# Fitting a minibinder to FliW

The starting design is a 71-residue minibinder that rests its first and third helices against the flagellar assembly protein FliW. Every structure and outcome described here is a computational prediction, and none comes from an experiment.

Target sequence: MEIKTKYHDTMNIEKNRILNFEKGIPGLPEDKEYILLPLVEAGSYQVLQSISDKEIAFIVVSPFVLKPDYDITLDPKTLQQLDINSEEDVIVFSIITLREPFENSTMNLVAPVVINQKNRKAKQVVLQNTKYTIREPLNVPATEKG

Starting binder sequence: GTILKPNPDLSPFENARLIYRYLREKFGVKFPSEDEEDEEEVEALFEQAEDDSPEEKEVIRENYQNYRSLR

In silico complex, binder last:
């Protein structure tokens, strides 16, 4: 099918790549279908693009490349909603906010995007009682062990 | 195309800087700052989301700031 995108022009996509956000993303309940489009080779940075609105696009990153000790626990309700049966089902992205000046850019570690790669169900999960912040600095100091 | 190639000598943070520059230069993206947050627009979003928890409202605010800046 053909879609309009914010950063990748008009492109043809396979319908089996569409991610289903049953209730949309917080603040965007009407946009329930998204696709991940590569922004940087190898998949660390991608764009979470709305199928129906080319202007709705989020820059996402695997949080583990920026914060290797990132650790989350999904509650049973989320596991049921996404039909997650094992850890191998799960892919995690964090939405980043690029800011002016760039050094103030942040990633949202409180509300990761969680995807079941086998059934393509997805949700932006708002974690409870987490030690992380919504505006976690993208400029994480290098581990002192190096 | 529109896909950036990573420089293997760059940290993930430095690769994000390339993305920032690319989006600004190619698409004219205006990125948010603390001074550009529109409290009235955010408050209007919360009025539309009356059933949301306080935690979810903070995520809505962050998402709004994010996707508004990338348009």

Helix 1 lies on a largely hydrophobic surface that includes the target's L39, V40, Y45, L98 and F102. Helix 3 makes polar contacts with the target's T97, R99, Q124 and R135, while the binder's N-terminal loop pairs with the backbone of FliW L39 and E41. Each variant is made from, and compared with, the best design so far, called the reference. All mutations are in the binder.

## The helix faces and the rim

In helix 1, the binder's Y20 touches FliW L98 and F102 and hydrogen bonds to E100; in helix 3, its Y67 rests on FliW L28 and F58. Following Y20K and Y67R, how does the binder compare with the reference?

It is predicted to bind worse. K20 keeps the contact with FliW F102, forms a salt bridge with E100 and bonds to the R99 backbone, while R67 retains only FliW L28. Lost aromatic packing may outweigh the new polar contacts, though neither mutation can be blamed alone.

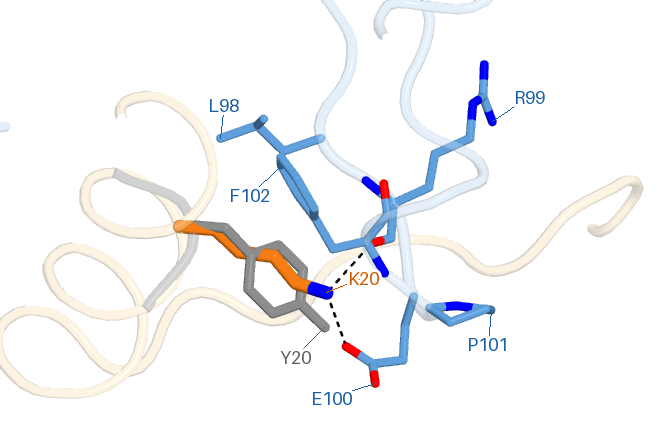
Y20K, with the old side chain in gray, the new one in orange and FliW residues L98 to F102 in blue. The close-ups each come from a single predicted structure, whose polar contacts are dashed; the description keeps to bonds found in a majority of the models.

The binder's last residue, R71, only grazes the target's K6 and E55. Is R71N worth making?

Not for binding, where no change is expected. Asparagine brushes the same pair, suggesting that this side chain contributes little.

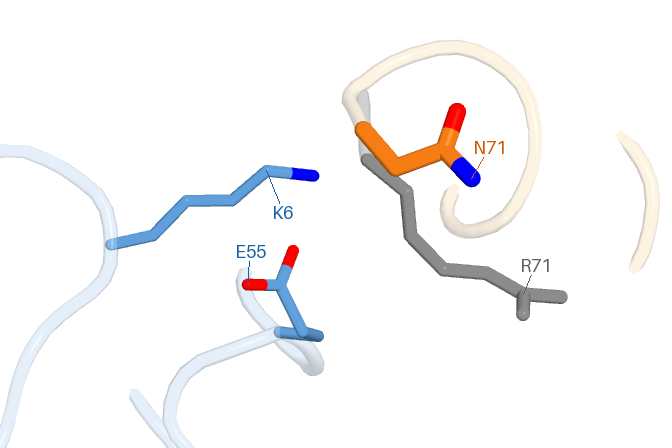
R71N beside FliW K6 and E55.

At the binder's other end, T2 makes faint contact with FliW L39. How does the T2L variant compare with the reference in affinity?

It matches the reference closely in the prediction. Leucine settles against the target's P38, a contact that may be too peripheral to matter.

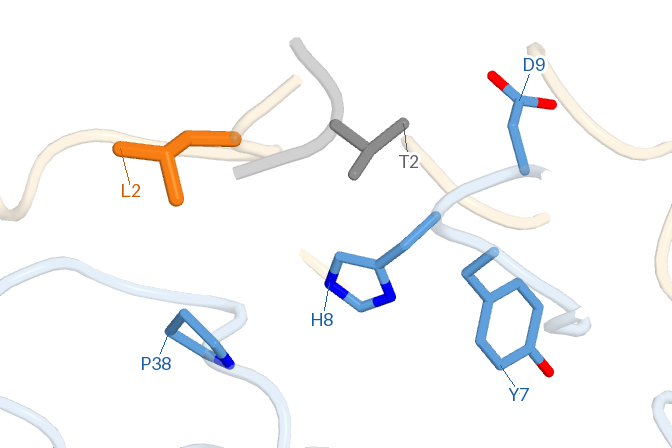
T2L near FliW Y7, H8, D9 and P38.

The binder's E55, in helix 3, lies just within reach of the target's V126 and Q128. How does E55P change binding?

It leaves predicted binding as it is. Proline still skims FliW V126, and the binder's E56 now meets FliW P26. The glutamate apparently has little to lose.

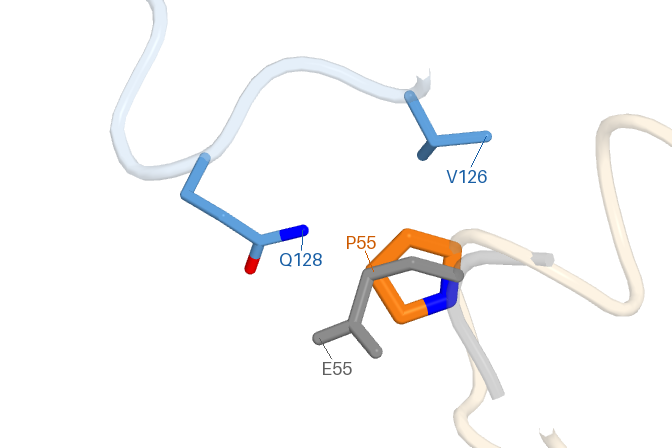
E55P beside FliW V126 and Q128.

In the loop after helix 1, the binder's E37 has only a glancing contact with FliW R135. What does E37M mean for binding?

Enhanced binding is predicted, and this variant becomes the reference. Methionine finds no lasting partner on the target. Elsewhere, the binder's R71 gains a salt bridge with FliW D53, and its Y20 loses contact with FliW L98. These contacts do not readily explain the gain.

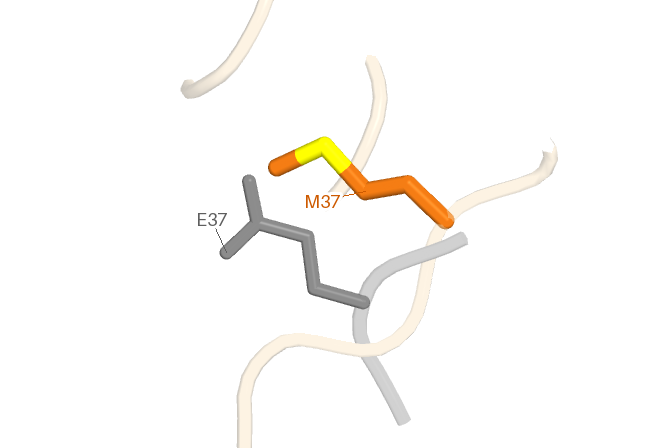
E37M, with the old binder laid onto the new pose and no FliW residue near enough to draw.

## Helix 1 and its surroundings

The binder's N15, in helix 1, scarcely reaches FliW Y45. What effect does N15E have on affinity?

Predicted affinity increases, and N15E is carried forward. Glutamate lies against the target's V40, G43, S44 and Y45 and hydrogen bonds to the backbone of the last two. A carboxylate is a good partner for backbone NH groups, and the longer side chain probably helps it reach this loop.

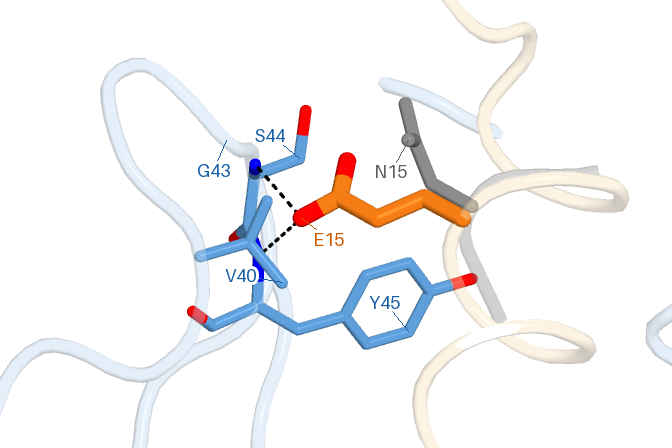
N15E with FliW V40, G43, S44 and Y45.

Nearby in helix 1, F13 sits against the target's F102, L138 and N139. Following F13Y, how does the binder compare with the reference?

It is predicted to bind comparably. Tyrosine keeps the same partners, so the ring seems to do the work and the hydroxyl is simply tolerated.

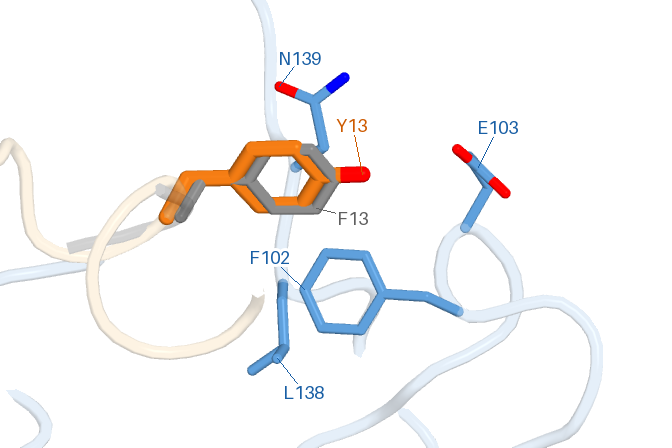
F13Y among FliW F102, E103, L138 and N139.

Farther along helix 1, L23 leans on the target's Y7. Is L23Y worth making?

Probably not, since binding is predicted to fall. Tyrosine reaches FliW L39 and I59 as well as Y7, but the binder's Q65 loses its hydrogen bonds to FliW R99 and R135. The larger, more polar ring may fit this hydrophobic patch poorly despite touching more of it.

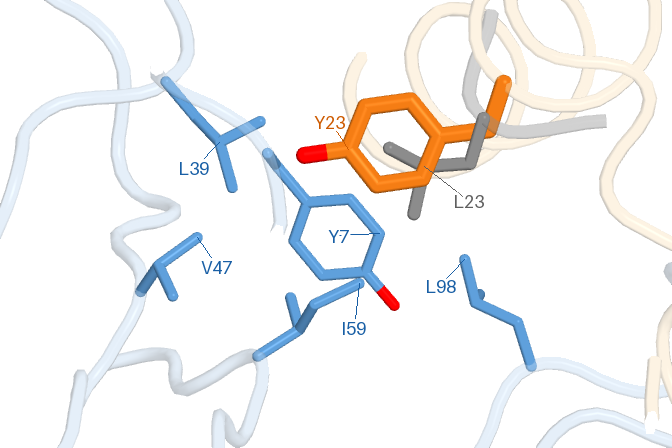
L23Y with FliW Y7, L39, V47, I59 and L98.

One helical turn back, the binder's I19 nestles among FliW L39, V40 and Y45. How does the I19K variant compare in affinity?

Its predicted affinity falls far short of the reference. Lysine has the same neighbors, but the binder's L4 loses its backbone hydrogen bonds to FliW L39 and E41. Placing a charge in this nonpolar site is probably costly and may unsettle the adjoining backbone pairing.

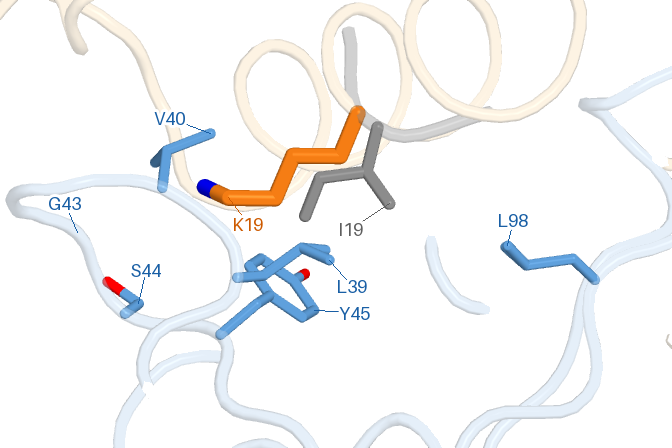
I19K beside FliW L39, V40, Y45 and neighboring residues.

The binder's E15 bonds to the backbone of FliW S44 and Y45, while its Y67 covers FliW L28 and F58. How do E15Q and Y67Q together change binding?

They leave modelled binding about where it is, and neither is kept. Q15 retains only contact with FliW Y45, whereas Q67 meets FliW I56 and F58 and bonds to the A57 backbone. A gain may offset a loss, or the glutamate's hydrogen bonds may matter less than its length, which glutamine shares.

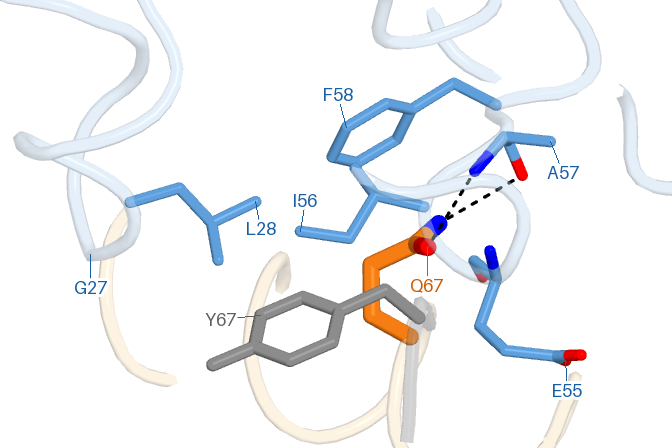
Y67Q near FliW L28, I56, A57 and F58.

In the binder's N-terminal loop, K5 lies along FliW E41. What is the consequence of K5F for binding?

Essentially unaltered binding is predicted. Phenylalanine gives up that contact and only brushes the target's V40, suggesting that the lysine is dispensable.

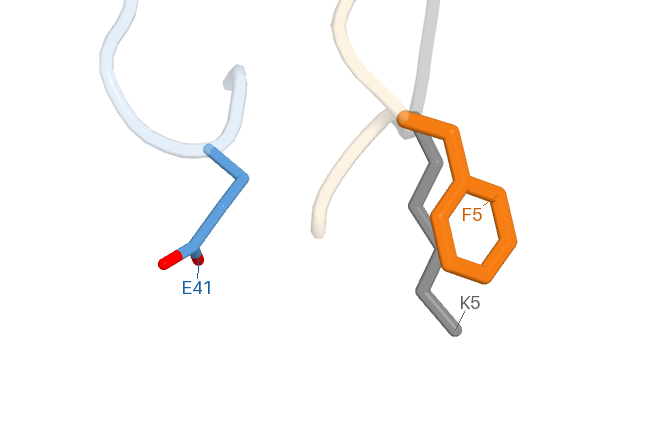
K5F beside FliW E41.

In helix 1, the small A16 faces the target's Y45 and F102; in helix 3, Q65 hydrogen bonds to the target's R99 and R135. What effect do A16L and Q65L have on affinity?

Computed affinity increases, and both mutations join the reference. L16 adds FliW L98 to alanine's partners, while L65 only grazes the two arginines. The binder's F13 trades FliW F102 for L66, V140 and P141. Fuller hydrophobic packing under helix 1 is a plausible cause, but no variant separates the two mutations.

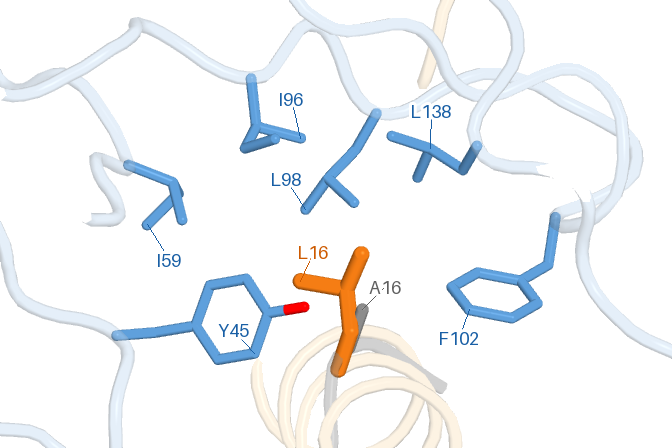
A16L among FliW Y45, I59, I96, L98, F102 and L138.

The binder's loop residue I3 lightly touches FliW P38 and L39, and its R21, in helix 1, has no consistent target contact. Following I3L and R21I, how does the binder compare with the reference?

It is expected to bind comparably. L3 sits more snugly against FliW L39, and I21 stays out of the interface. A conservative swap at the edge and a change away from the target apparently add little.

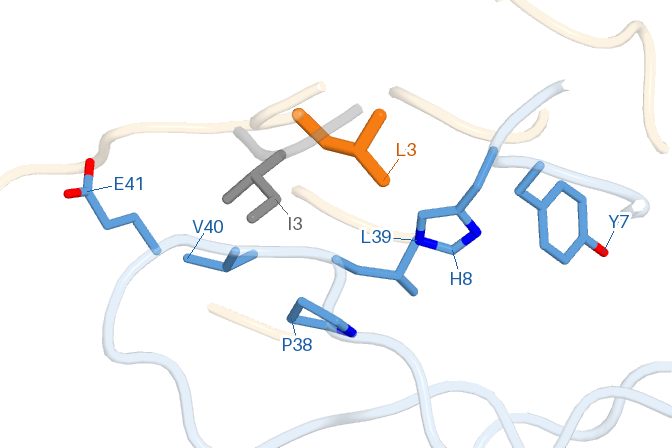
I3L near FliW P38, L39, V40 and E41.

The binder's F13 now contacts FliW L66 and the stretch from L138 to P141. Is F13Y worth making in this setting?

Not for binding, as again no change is expected. Tyrosine touches the target's F102, L138 and N139, letting go of L66, V140 and P141. This patch seems to accept either ring in more than one arrangement.

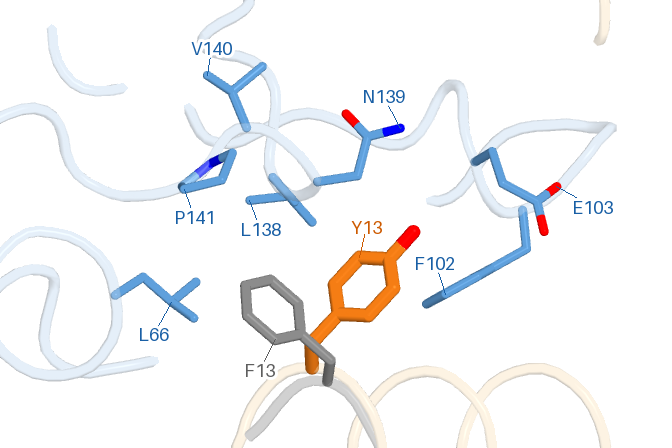
F13Y with FliW L66, F102, E103 and L138 to P141.

## The helix centers and the N-terminal loop

The binder's L16 sits among FliW Y45, L98 and F102. Its N63, in helix 3, touches FliW F58 and hydrogen bonds to Q124 and the P26 backbone. How does the variant with L16G and N63E compare in affinity?

It is predicted to fall far short of the reference. Glycine hardly reaches FliW Y45 and F102, and E63 abandons the asparagine's partners for FliW V110 and I134. Either mutation could be costly: glycine removes packing and tends to destabilize helices, while glutamate cannot donate a hydrogen bond to a backbone carbonyl.

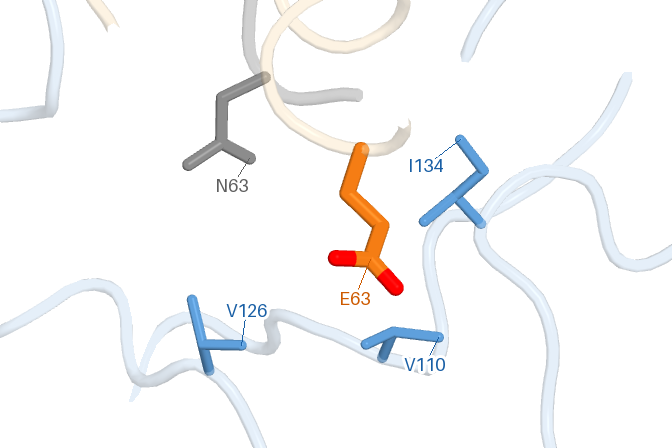
N63E near FliW V110, V126 and I134, with the old binder laid onto the new pose.

Also in helix 3, E62 forms salt bridges with the target's R99 and R135, bonds to T97 and rests against I134. How does E62P change binding?

It severely erodes predicted binding. The binder shifts on the target, leaving proline with just a faint contact to FliW P76. Proline removes the charge and lacks the backbone NH that a helix uses, so lost salt bridges and helix distortion may both contribute.

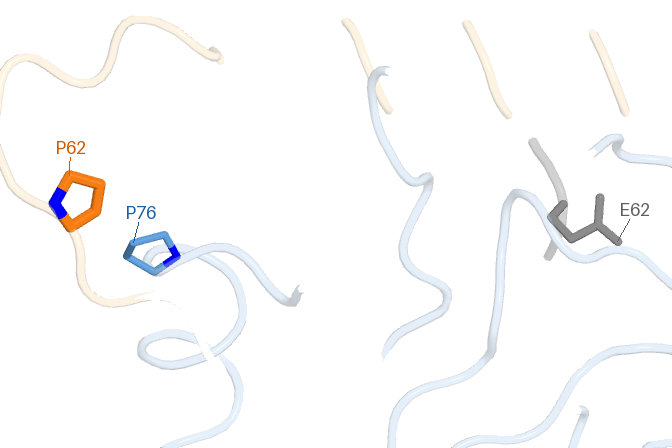
E62P near FliW P76, with the old binder laid onto the new pose.

In the binder's N-terminal loop, P6 rests on FliW V40. What does P6L mean for binding?

Predicted binding is essentially unaltered. Leucine contacts the target's A42 instead, apparently an even exchange of nonpolar contacts.

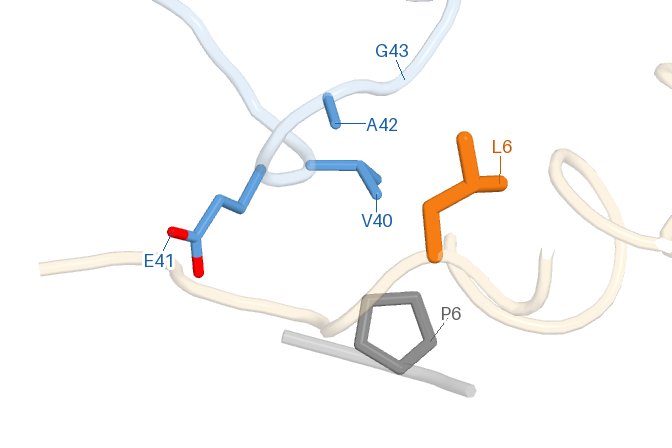
P6L beside FliW V40, E41, A42 and G43.

## The whole interface

The best design carries N15E, A16L, E37M and Q65L. It is predicted to bind far better than the starting design, and its interface is modelled with confidence.

Final binder sequence: GTILKPNPDLSPFEELRLIYRYLREKFGVKFPSEDEMDEEEVEALFEQAEDDSPEEKEVIRENYLNYRSLR

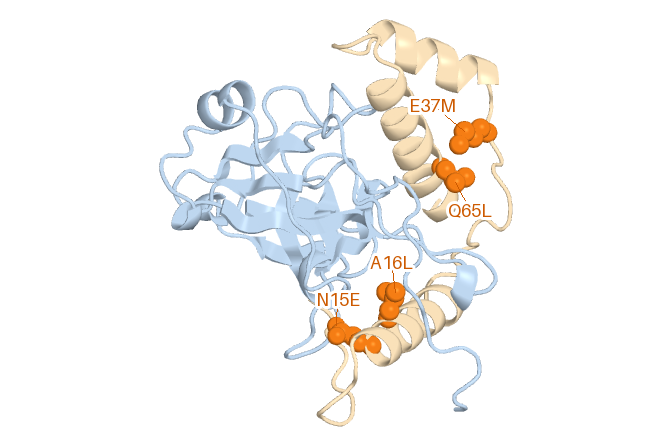
The final complex, with FliW in pale blue, the binder in pale orange and side chains that differ from the start as orange spheres.

Along helix 1, the predictions favor aliphatic side chains: leucine at 16, isoleucine at 19 and leucine at 23, facing the target's Y7, L39, V40, Y45, L98 and F102. Binder position 13 accepts phenylalanine or tyrosine, and tyrosine remains the safer choice at 20. Glutamate is preferred to asparagine at 15, beside the backbone of FliW S44 and Y45.

Along helix 3, they favor keeping the binder's polar network, with E62 between FliW R99 and R135 and the N63 amide against the FliW P26 backbone. The binder's L4 and N66 also bond to the target's backbone, though neither is varied. Methionine at 37 is favored for unclear reasons, and the evidence for positions 16, 20, 63, 65 and 67 comes only from paired mutations.

Substitutions near the binder's ends make little predicted difference. The changes to avoid, according to the predictions, are a positive charge at 19, a bulky tyrosine at 23, proline at 62, basic residues at both 20 and 67, and glycine at 16 combined with glutamate at 63.